The target, an RNA-binding protein from Achromobacter: MAALLINQVEDTTSDEEVRAFLVKYGFPAPDGVKRVPSEGDRPAVLVTFDGVTEPELQALLPRIHQMFWKNHTISALVMRAPIE

The starting design, an antibody Fv: VH: QVQLVQSGAEVKKPGSSVKVSCKASGGSFSTKNINWVRQAPGQGLEWMGGIIVNTGKTNYAQKFQGRVTITADKSTSTAYMELSSLRSEDTAVYYCARDEILGPKSPMVMAVWGQGTTVTVSS VL: QSVLTQPPSASGTPGQRVTISCSGSSSNKSIDTFNWYQQLPGTAPKLLIYDDNKRPSGVPDRFSGSKSGTSASLAISGLQSEDEADYYCAALDTSLAAMVFGGGIKLTVL

Predicted structure:
């Protein structure tokens, strides 16, 4: 299971807004959105995609990486989803 | 310079299935999204579903859920749409269309269209 | 029953400005950006406007798009006979991850 870590996403940005953004830019509909700490003053979101591999998700990154969205230039990183 | 070339016209009986192909030439196929849109005679455009080629993830219009299957073959740069349990009201022209990013910070949009495939369902 | 409603027809004379509307339901707040397609008889649709108000390369600047809430408009200034076509608005429903089309409008140039 692959996950997308998106930095520079404020706590006031809803999960629904994150999902809508990713769908708008051609990502699969997310299966999960979670808030995670990132650099003390800017929270990040971890977005999970069931049945998507890390290389597959990596190929989609250019669609959003370093995009200006909701008053911030976001950065995105592909990682292995935490098993819970 | 990207072209989408679809398979030829088909005549089908009610209850059967049809599979339409959409072959891409020019540009990268594996990083694109492919959509299927149909148009019955004298009617408007109707989105059926789409596929993110790289992941194989699909999404279908609710009306077609359970009857439509969209797939892609990266090795041949070809997308497919299969519609089962055909009825006379499925008589239409079926288009494939490829999403593009046309400008900075722009969402993807169906900018490149195939020529259309006529499917006639009659007894 | 389209989520996006367009009038069935419109008309104008050469040189006029015509505005074509596209109304989304106020109950569907997941409608985001609008695209517009032109379809000449017997041909595939052609992208005319994307991202609410942007023109692809090759589309004349007499075509312009705008958005207000869940509704969109296409304006055609300096109307020409070759503008006689069907026009469709389209939008992404972000909650369903589904594209929706309006019912289309037949524009006649008199």
């Amino acid at each position: 299971m692959a996950a997308l870590l998106i930095n520079q996403v404020e706590d006031t940005t809803s999960d629904e807004e994150v999902r809508a953004f990713l769908v708008k830019y051609g990502f699969p509909a997310p299966d999960g959105v979670k808030r995670v700490p990132s650099e003390g003053d800017r929270p990040a979101v971890l977005v999970t995609f069931d049945g998507v591999t890390e290389p597959e998700l990596q190929a989609l990154l250019p669609r959003i990486h370093q995009m200006f969205w909701k008053n911030h230039t976001i950065s995105a990183l592909v990682m292995r989803a935490p098993i819970e | 310079q990207v072209q989408l070339v679809q398979s030829g016209a088909e005549v089908k009986k009610p209850g059967s299935s049809v599979k339409v192909s959409c072959k891409a030439s020019g540009g990268s196929f594996s990083t694109k999204n492919i959509n299927w849109v149909r148009q019955a005679p004298g009617q408007g455009l109707e989105w059926m579903g789409g596929i993110i080629v790289n992941t194989g993830k699909t999404n279908y219009a609710q009306k077609f859920q359970g009857r439509v299957t969209i797939t892609a073959d990266k090795s041949t740069s070809t997308a497919y749409m299969e519609l089962s349990s055909l009825r006379s009201e499925d008589t239409a022209v079926y288009y494939c269309a490829r999403d593009e990013i046309l400008g900075p910070k722009s969402p993807m949009v169906m900018a490149v269209w195939g020529q259309g495939t006529t499917v006639t369902v009659s007894s | 029953q389209s989520v996006l409603t367009q009038p069935p027809s419109a008309s104008g004379t050469p040189g006029q400005r015509v505005t074509i509307s596209c109304s989304g339901s106020s109950s569907n707040k997941s409608i985001d950006t609008f695209n517009w397609y032109q379809q000449l008889p017997g041909t595939a649709p052609k992208l005319l406007i994307y991202d609410d108000n942007k023109r692809p390369s090759g589309v004349p600047d007499r075509f312009s798009g705008s958005k207000s809430g869940t509704s969109a408009s296409l304006a055609i200034s300096g109307l020409q006979s070759e503008d006689e076509a069907d026009y469709y608005c389209a939008a992404l429903d972000t909650s369903l991850a589904a594209m929706v089309f309006g019912g289309g409008i037949k524009l006649t140039v008199l």

The site centred on a target helix carrying Val23, Lys24 and Tyr25, the following loop from Gly26 to Pro28, and a helical stretch from Glu56 to Arg63. In the starting design, the light chain and CDR-H3 met the first helix, CDR-H2 covered the loop and reached Val52 and Glu56, and CDR-H1 lay beside Arg63. Numbering is sequential along each chain and follows no antibody scheme. All structures and binding effects here were computed, and confirming them would take experiments.

## Heavy-chain 33 with light-chain 32 and 97

The first variant combined tyrosine in place of heavy-chain Asn33, glutamate in place of light-chain Asp32 and leucine in place of light-chain Ala97. Predicted affinity was far lower than for the starting design. Asn33 had grazed target Gly26 and Arg63, Asp32 had formed a salt bridge with Lys24, and Ala97 had rested on Val23. The variant could not be placed reliably on the target, and no single swap could be blamed.

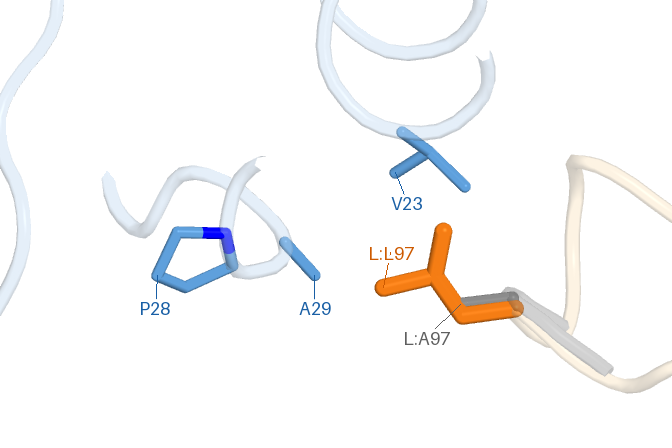
Leucine (orange) in place of light-chain Ala97 (gray), overlaid on the earlier pose with target Val23, Pro28 and Ala29 (blue). Each close-up shows one of several predicted models, with close polar atoms joined by dashes; the text counts only contacts that most of the models share.

## Isoleucine at heavy-chain 55

Isoleucine in place of heavy-chain Thr55, in CDR-H2, was predicted to be harmless but no help. Threonine had only brushed target Pro28, Val52, Glu56 and Leu60, while the more hydrophobic isoleucine packed against the first three. The closer contact brought no evident gain, so the starting design remained the current lead.

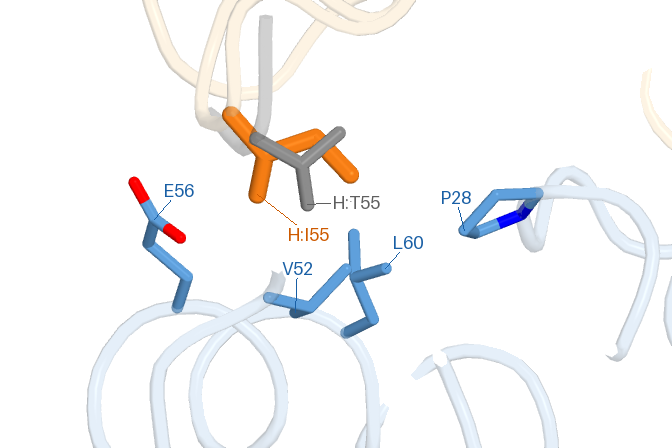
Isoleucine in place of heavy-chain Thr55, with target Pro28, Val52, Glu56 and Leu60.

## Heavy-chain 31 with light-chain 92 and 97

Valine in place of heavy-chain Thr31, tyrosine in place of light-chain Leu92 and leucine in place of light-chain Ala97 were together predicted to be very harmful. The Thr31 backbone had hydrogen-bonded to target Arg63, while both CDR-L3 residues had lain against Val23. No dependable complex emerged. Larger side chains may have crowded the helix, although the swaps were not separated.

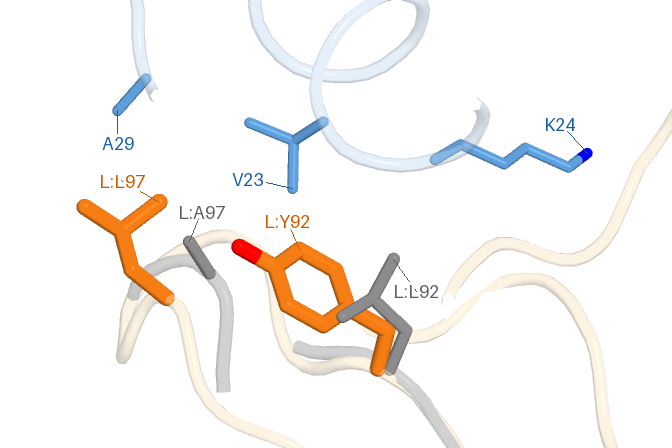
Tyrosine in place of light-chain Leu92 and leucine in place of Ala97, overlaid on the earlier pose with target Val23, Lys24 and Ala29.

## Arginine at heavy-chain 108

With arginine in place of heavy-chain Met108, predicted affinity was about the same, and the swap was not kept. This CDR-H3 methionine had packed against target Tyr25 and Arg63, whereas arginine only skimmed Val23, Lys24 and Gly26. The methionine's packing therefore appeared dispensable.

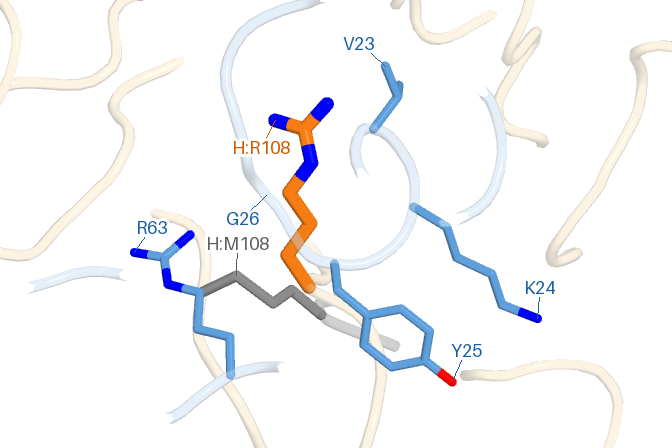
Arginine in place of heavy-chain Met108, with target Val23 to Gly26 and Arg63.

## Tryptophan at heavy-chain 52

Tryptophan in place of heavy-chain Ile52 lowered predicted affinity. Isoleucine had sat against target Phe27 and Pro28, and the large ring met Gly26 and Pro28 instead. Elsewhere, heavy-chain Met108 left target Arg63, and new contacts, including a salt bridge from heavy-chain Lys57 to target Asp31, did not compensate. A compact aliphatic group reaching Phe27 seemed the better fit for this CDR-H2 position.

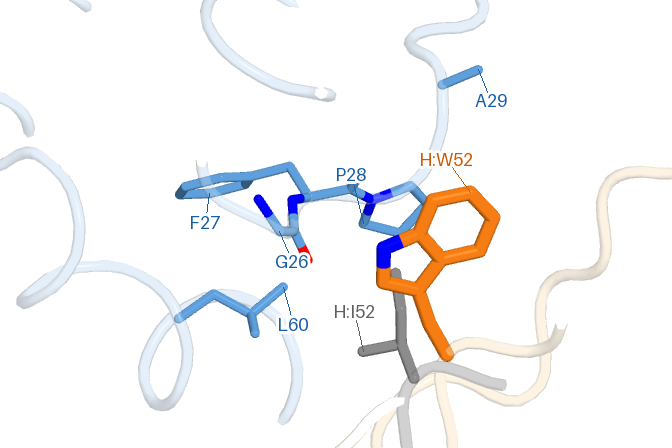
Tryptophan in place of heavy-chain Ile52, with target Gly26 to Ala29 and Leu60.

## Arginine at heavy-chain 52

Arginine in place of heavy-chain Ile52 was predicted to be strongly harmful. It kept the contact with target Pro28 and hydrogen-bonded to the backbone of Gly26 and Phe27, but like tryptophan it gave up the Phe27 packing. Heavy-chain Thr31 and Asn54 also lost their hydrogen bonds to target Arg63 and Glu56. The new bonds probably could not repay those losses and the cost of putting a charge against a hydrophobic patch.

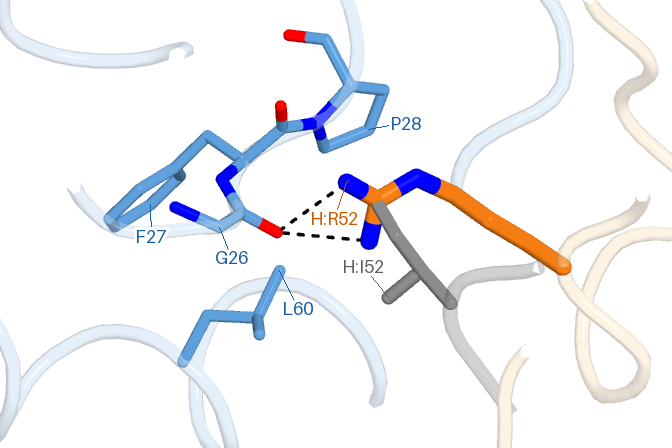
Arginine in place of heavy-chain Ile52, with target Gly26, Phe27, Pro28 and Leu60.

## Heavy-chain 33 and 57 with light-chain 92

This variant carried glycine in place of heavy-chain Asn33, asparagine in place of heavy-chain Lys57 and arginine in place of light-chain Leu92. Its predicted affinity was much lower. Asn33 had made only glancing contact, but Lys57 had lain across target Pro28 and Val52 and bonded to the Asp50 backbone, and Leu92 had covered Val23 and Lys24. Shorter reach at 57 or the charge at 92 could have mattered, but there was no trustworthy structure to check.

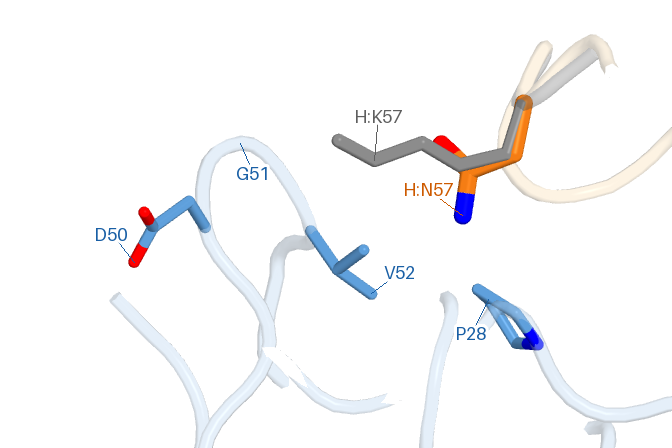
Asparagine in place of heavy-chain Lys57, overlaid on the earlier pose with target Pro28 and Asp50 to Val52.

## Aspartate at light-chain 92

On its own, aspartate in place of light-chain Leu92 was predicted to be very harmful. Leucine had packed against target Val23 and Lys24, and with aspartate the binding arrangement became uncertain. An acid near a lysine can look attractive, but valine and the lysine's hydrocarbon stem offer a nonpolar surface, which probably needed a hydrophobic partner.

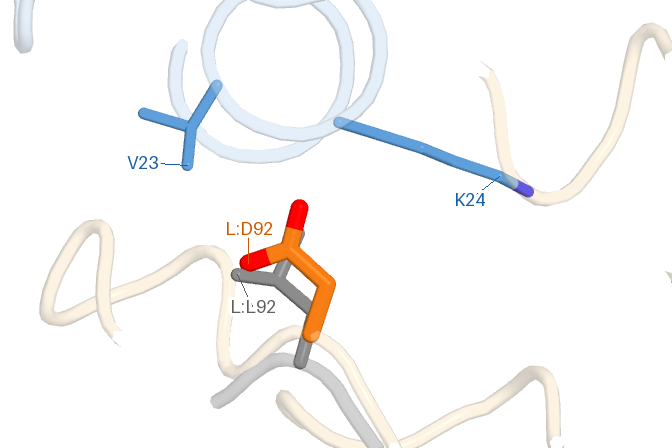
Aspartate in place of light-chain Leu92, overlaid on the earlier pose with target Val23 and Lys24.

## Glycine at heavy-chain 105

Glycine in place of heavy-chain Lys105 gave higher predicted affinity, and this variant became the current lead. Both residues hydrogen-bonded to target Tyr25 through their backbone, so the contacts did not explain the gain. Glycine may have eased the conformation of CDR-H3 or removed an unproductive charge.

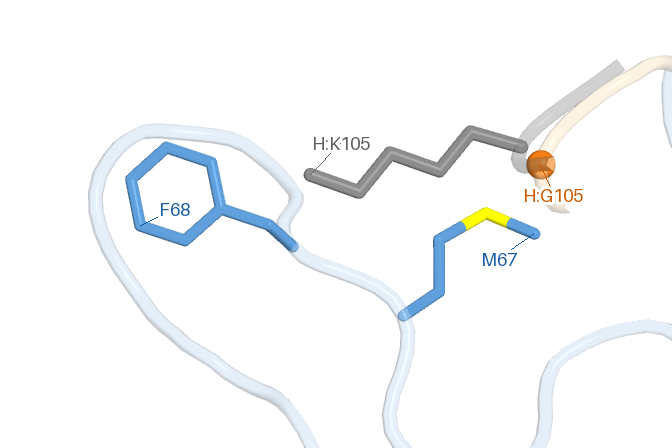
Glycine in place of heavy-chain Lys105, with target Met67 and Phe68.

## Arginine at heavy-chain 55

With arginine in place of heavy-chain Thr55, predicted affinity fell far below that of the current lead. Threonine had rested on target Val52 in that design, and the variant yielded no reliable placement. Since isoleucine had been tolerated, the likely difficulty was a long, charged side chain in largely nonpolar surroundings.

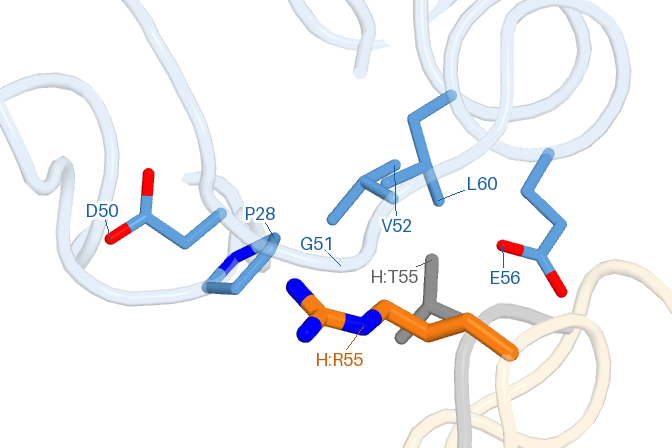
Arginine in place of heavy-chain Thr55, with target Pro28, Asp50 to Val52, Glu56 and Leu60.

## Serine at heavy-chain 31

Serine in place of heavy-chain Thr31 was predicted to be harmless, though it was not carried forward. The hydrogen bond to target Arg63 survived. It came from the CDR-H1 backbone, which plausibly explained why losing threonine's methyl group mattered little.

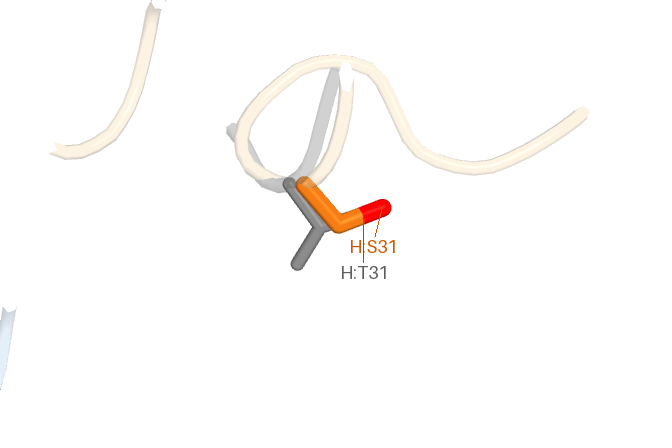
Serine in place of heavy-chain Thr31, with no target residue near enough to be drawn.

## Methionine at heavy-chain 55

Methionine in place of heavy-chain Thr55 left predicted affinity essentially unchanged, and the current lead stood. Where threonine had packed only against target Val52, the flexible methionine also reached Pro28, Glu56, Leu57 and Leu60. As with isoleucine, broader contact brought no predicted benefit, perhaps here because ordering a flexible side chain has its own cost.

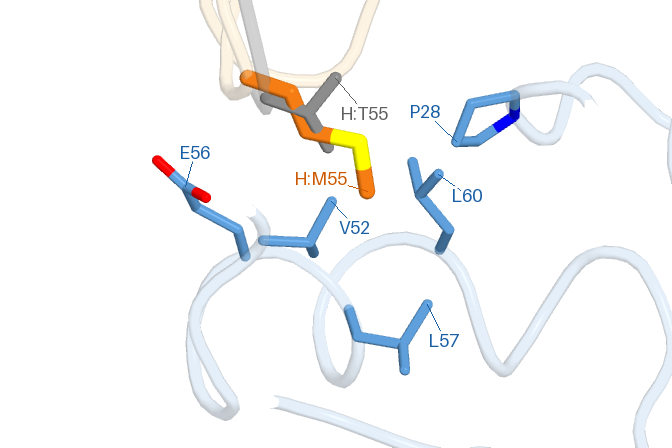
Methionine in place of heavy-chain Thr55, with target Pro28, Val52, Glu56, Leu57 and Leu60.

## Tyrosine at heavy-chain 107

Tyrosine in place of heavy-chain Pro107 was predicted to be harmful. Proline had fitted against target Lys24 and Tyr25, while tyrosine, despite its size, retained only Tyr25. Proline also restricts the backbone, so the swap may have cost CDR-H3 some of its shape along with the contact.

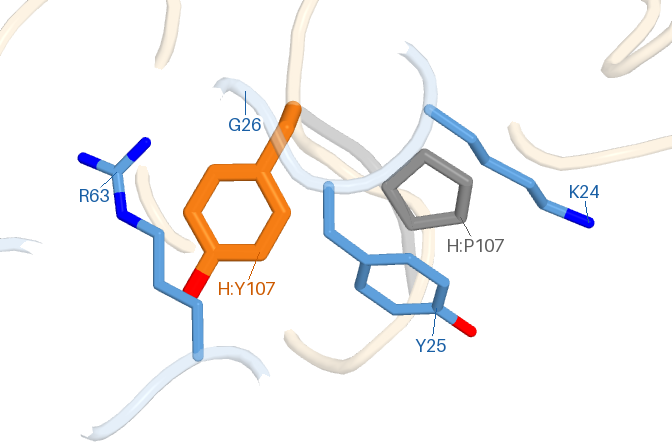
Tyrosine in place of heavy-chain Pro107, with the earlier binder overlaid on the new pose beside target Lys24, Tyr25, Gly26 and Arg63.

## Arginine at heavy-chain 103

Arginine in place of heavy-chain Gly103 made no appreciable difference to predicted affinity and was not retained. Neither residue held a consistent contact with the target. This part of CDR-H3 probably left the long side chain in solvent.

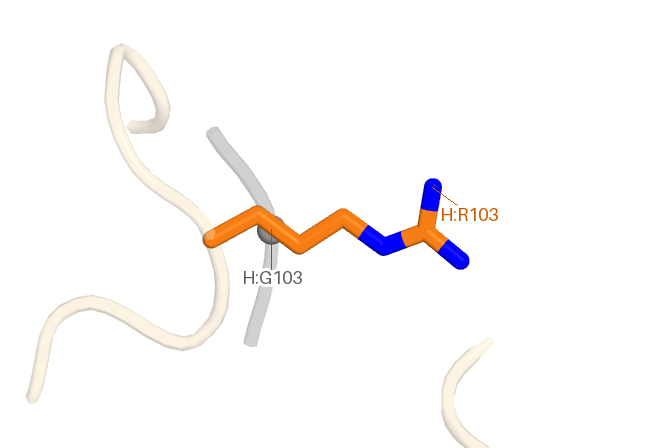
Arginine in place of heavy-chain Gly103, with no target residue close enough to show.

## Heavy-chain 105 and 106 with light-chain 97

Leucine in place of heavy-chain Gly105 came with isoleucine in place of heavy-chain Ser106 and tryptophan in place of light-chain Ala97. The combination was predicted to be severely harmful. The Gly105 backbone had bonded to target Tyr25, Ser106 had brushed that same residue, and Ala97 had met Val23. No credible complex was obtained. Each swap added bulk, which suggested crowding without showing where.

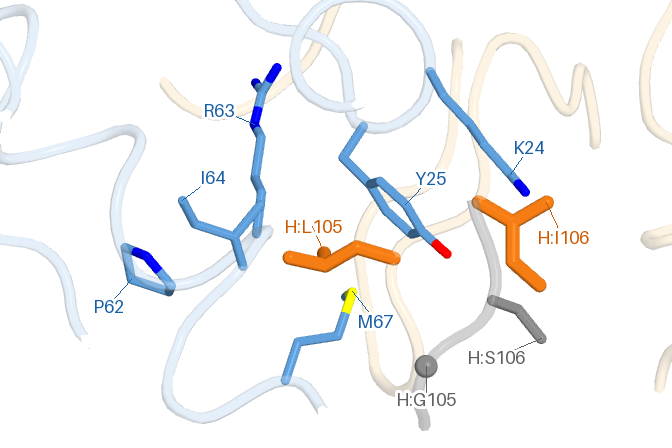
Leucine in place of heavy-chain Gly105 and isoleucine in place of Ser106, overlaid on the earlier pose with target Lys24, Tyr25, Pro62 to Ile64 and Met67.

## Valine at heavy-chain 54

Valine in place of heavy-chain Asn54 was predicted to be helpful, and it joined Gly105 in the current lead. Asparagine had touched target Glu56 and hydrogen-bonded to its backbone. Valine gave up that bond but packed against Glu56, Ala59 and Leu60. Covering this nonpolar face of the helix was apparently worth more than a hydrogen bond that water could also supply.

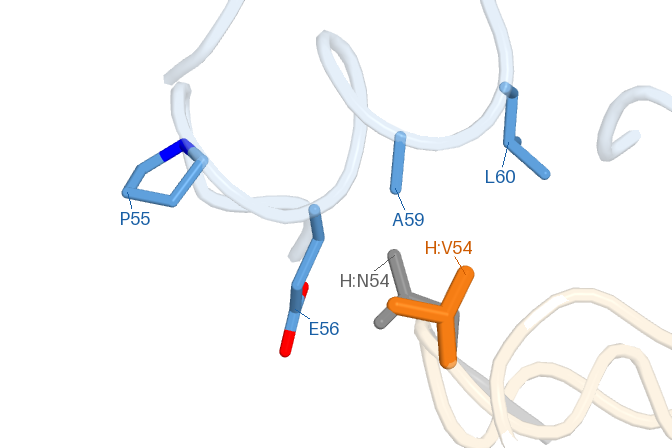
Valine in place of heavy-chain Asn54, with target Pro55, Glu56, Ala59 and Leu60.

## Heavy-chain 32, 33 and 55

The heavy chain next received serine in place of Lys32, serine in place of Asn33 and valine in place of Thr55. Predicted affinity was higher, and all three swaps entered the current lead. Position 32 stayed in marginal contact with target Arg63, position 33 lost the hydrogen bond to Arg63 that it had in the preceding lead, and Val55 firmed up a light touch on target Val52.

Elsewhere, heavy-chain Asp99 gained a salt bridge with target Arg63, and heavy-chain Thr31 and Pro104 settled against target Ala59 and Met67. Heavy-chain Lys57 left target Gly51 and Val52, and heavy-chain Gly105 lost its bond to Tyr25. The small, neutral serines may have let Arg63 pair with Asp99, but no swap could be credited individually.

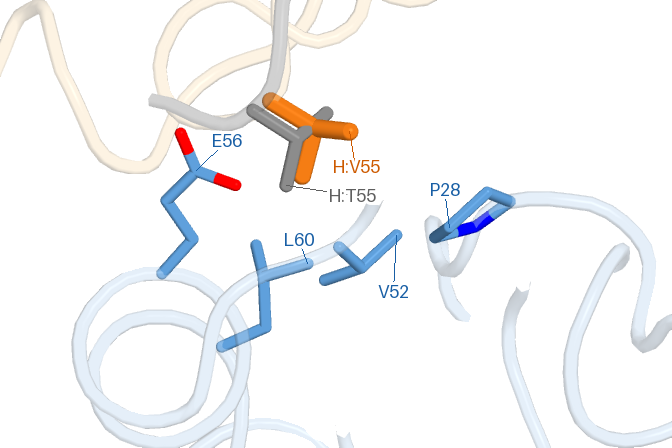
Valine in place of heavy-chain Thr55, with target Pro28, Val52, Glu56 and Leu60.

## Leucine at heavy-chain 54

With leucine in place of heavy-chain Val54, predicted affinity was lower. Leucine met the same target residues, Glu56, Ala59 and Leu60, but its surroundings changed. Heavy-chain Thr31 lost target Ala59, heavy-chain Ile52 lost Leu60, and the salt bridge to Arg63 disappeared, although CDR-H3 regained contacts with Tyr25. The longer side chain may have held its neighbours away from the helix.

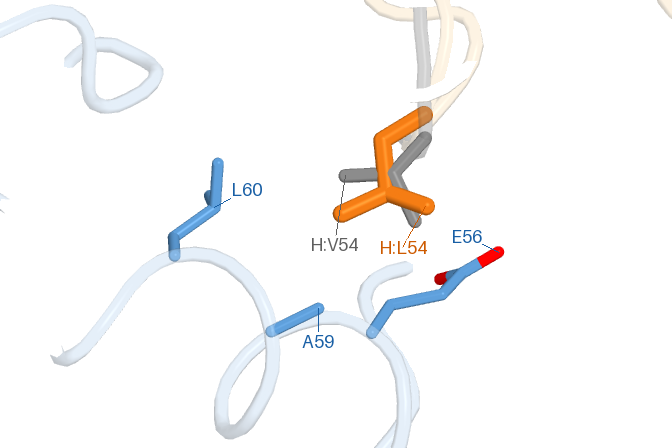
Leucine in place of heavy-chain Val54, with target Glu56, Ala59 and Leu60.

## The resulting design

The best design overall carried heavy-chain Ser32, Ser33, Val54, Val55 and Gly105, with the light chain unchanged. Its predicted affinity was far higher than that of the starting design, and its interface was modelled with confidence.

Its sequence: VH: QVQLVQSGAEVKKPGSSVKVSCKASGGSFSTSSINWVRQAPGQGLEWMGGIIVVVGKTNYAQKFQGRVTITADKSTSTAYMELSSLRSEDTAVYYCARDEILGPGSPMVMAVWGQGTTVTVSS VL: QSVLTQPPSASGTPGQRVTISCSGSSSNKSIDTFNWYQQLPGTAPKLLIYDDNKRPSGVPDRFSGSKSGTSASLAISGLQSEDEADYYCAALDTSLAAMVFGGGIKLTVL

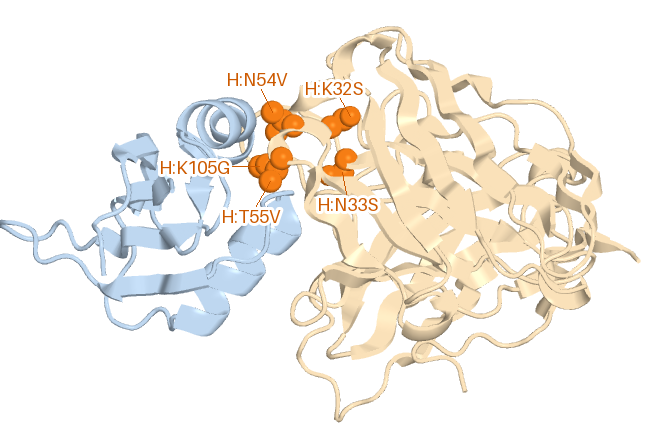
The whole final complex, with the target pale blue, the binder pale orange and the side chains that differ from the start as orange spheres.

## What the predictions favored

Over target Phe27, Pro28, Val52, Ala59 and Leu60, the predictions favored compact hydrophobic side chains in CDR-H2. Isoleucine suited heavy-chain 52 better than tryptophan or arginine, and valine suited 54 better than asparagine or leucine. Position 55 accepted several uncharged residues, though extra contact alone earned nothing.

Around target Arg63, the favored design had serines at heavy-chain 32 and 33, a salt bridge from heavy-chain Asp99, and backbone hydrogen bonds from heavy-chain Thr31 and Gly105. In CDR-H3, glycine was preferred to lysine at 105 and proline to tyrosine at 107, while 103 and 108 tolerated arginine. On the other helix, light-chain Leu92 covered target Val23 and Lys24, light-chain Thr94 met Ala20 and Val23, and light-chain Asp32 and Asp51 paired with the charge of Lys24.

The predictions argued most clearly against arginine at heavy-chain 52 or 55, aspartate at light-chain 92, and excess bulk at heavy-chain 52, 54 or 107. Enlarging light-chain Ala97 also looked risky, although it was only ever changed alongside other swaps.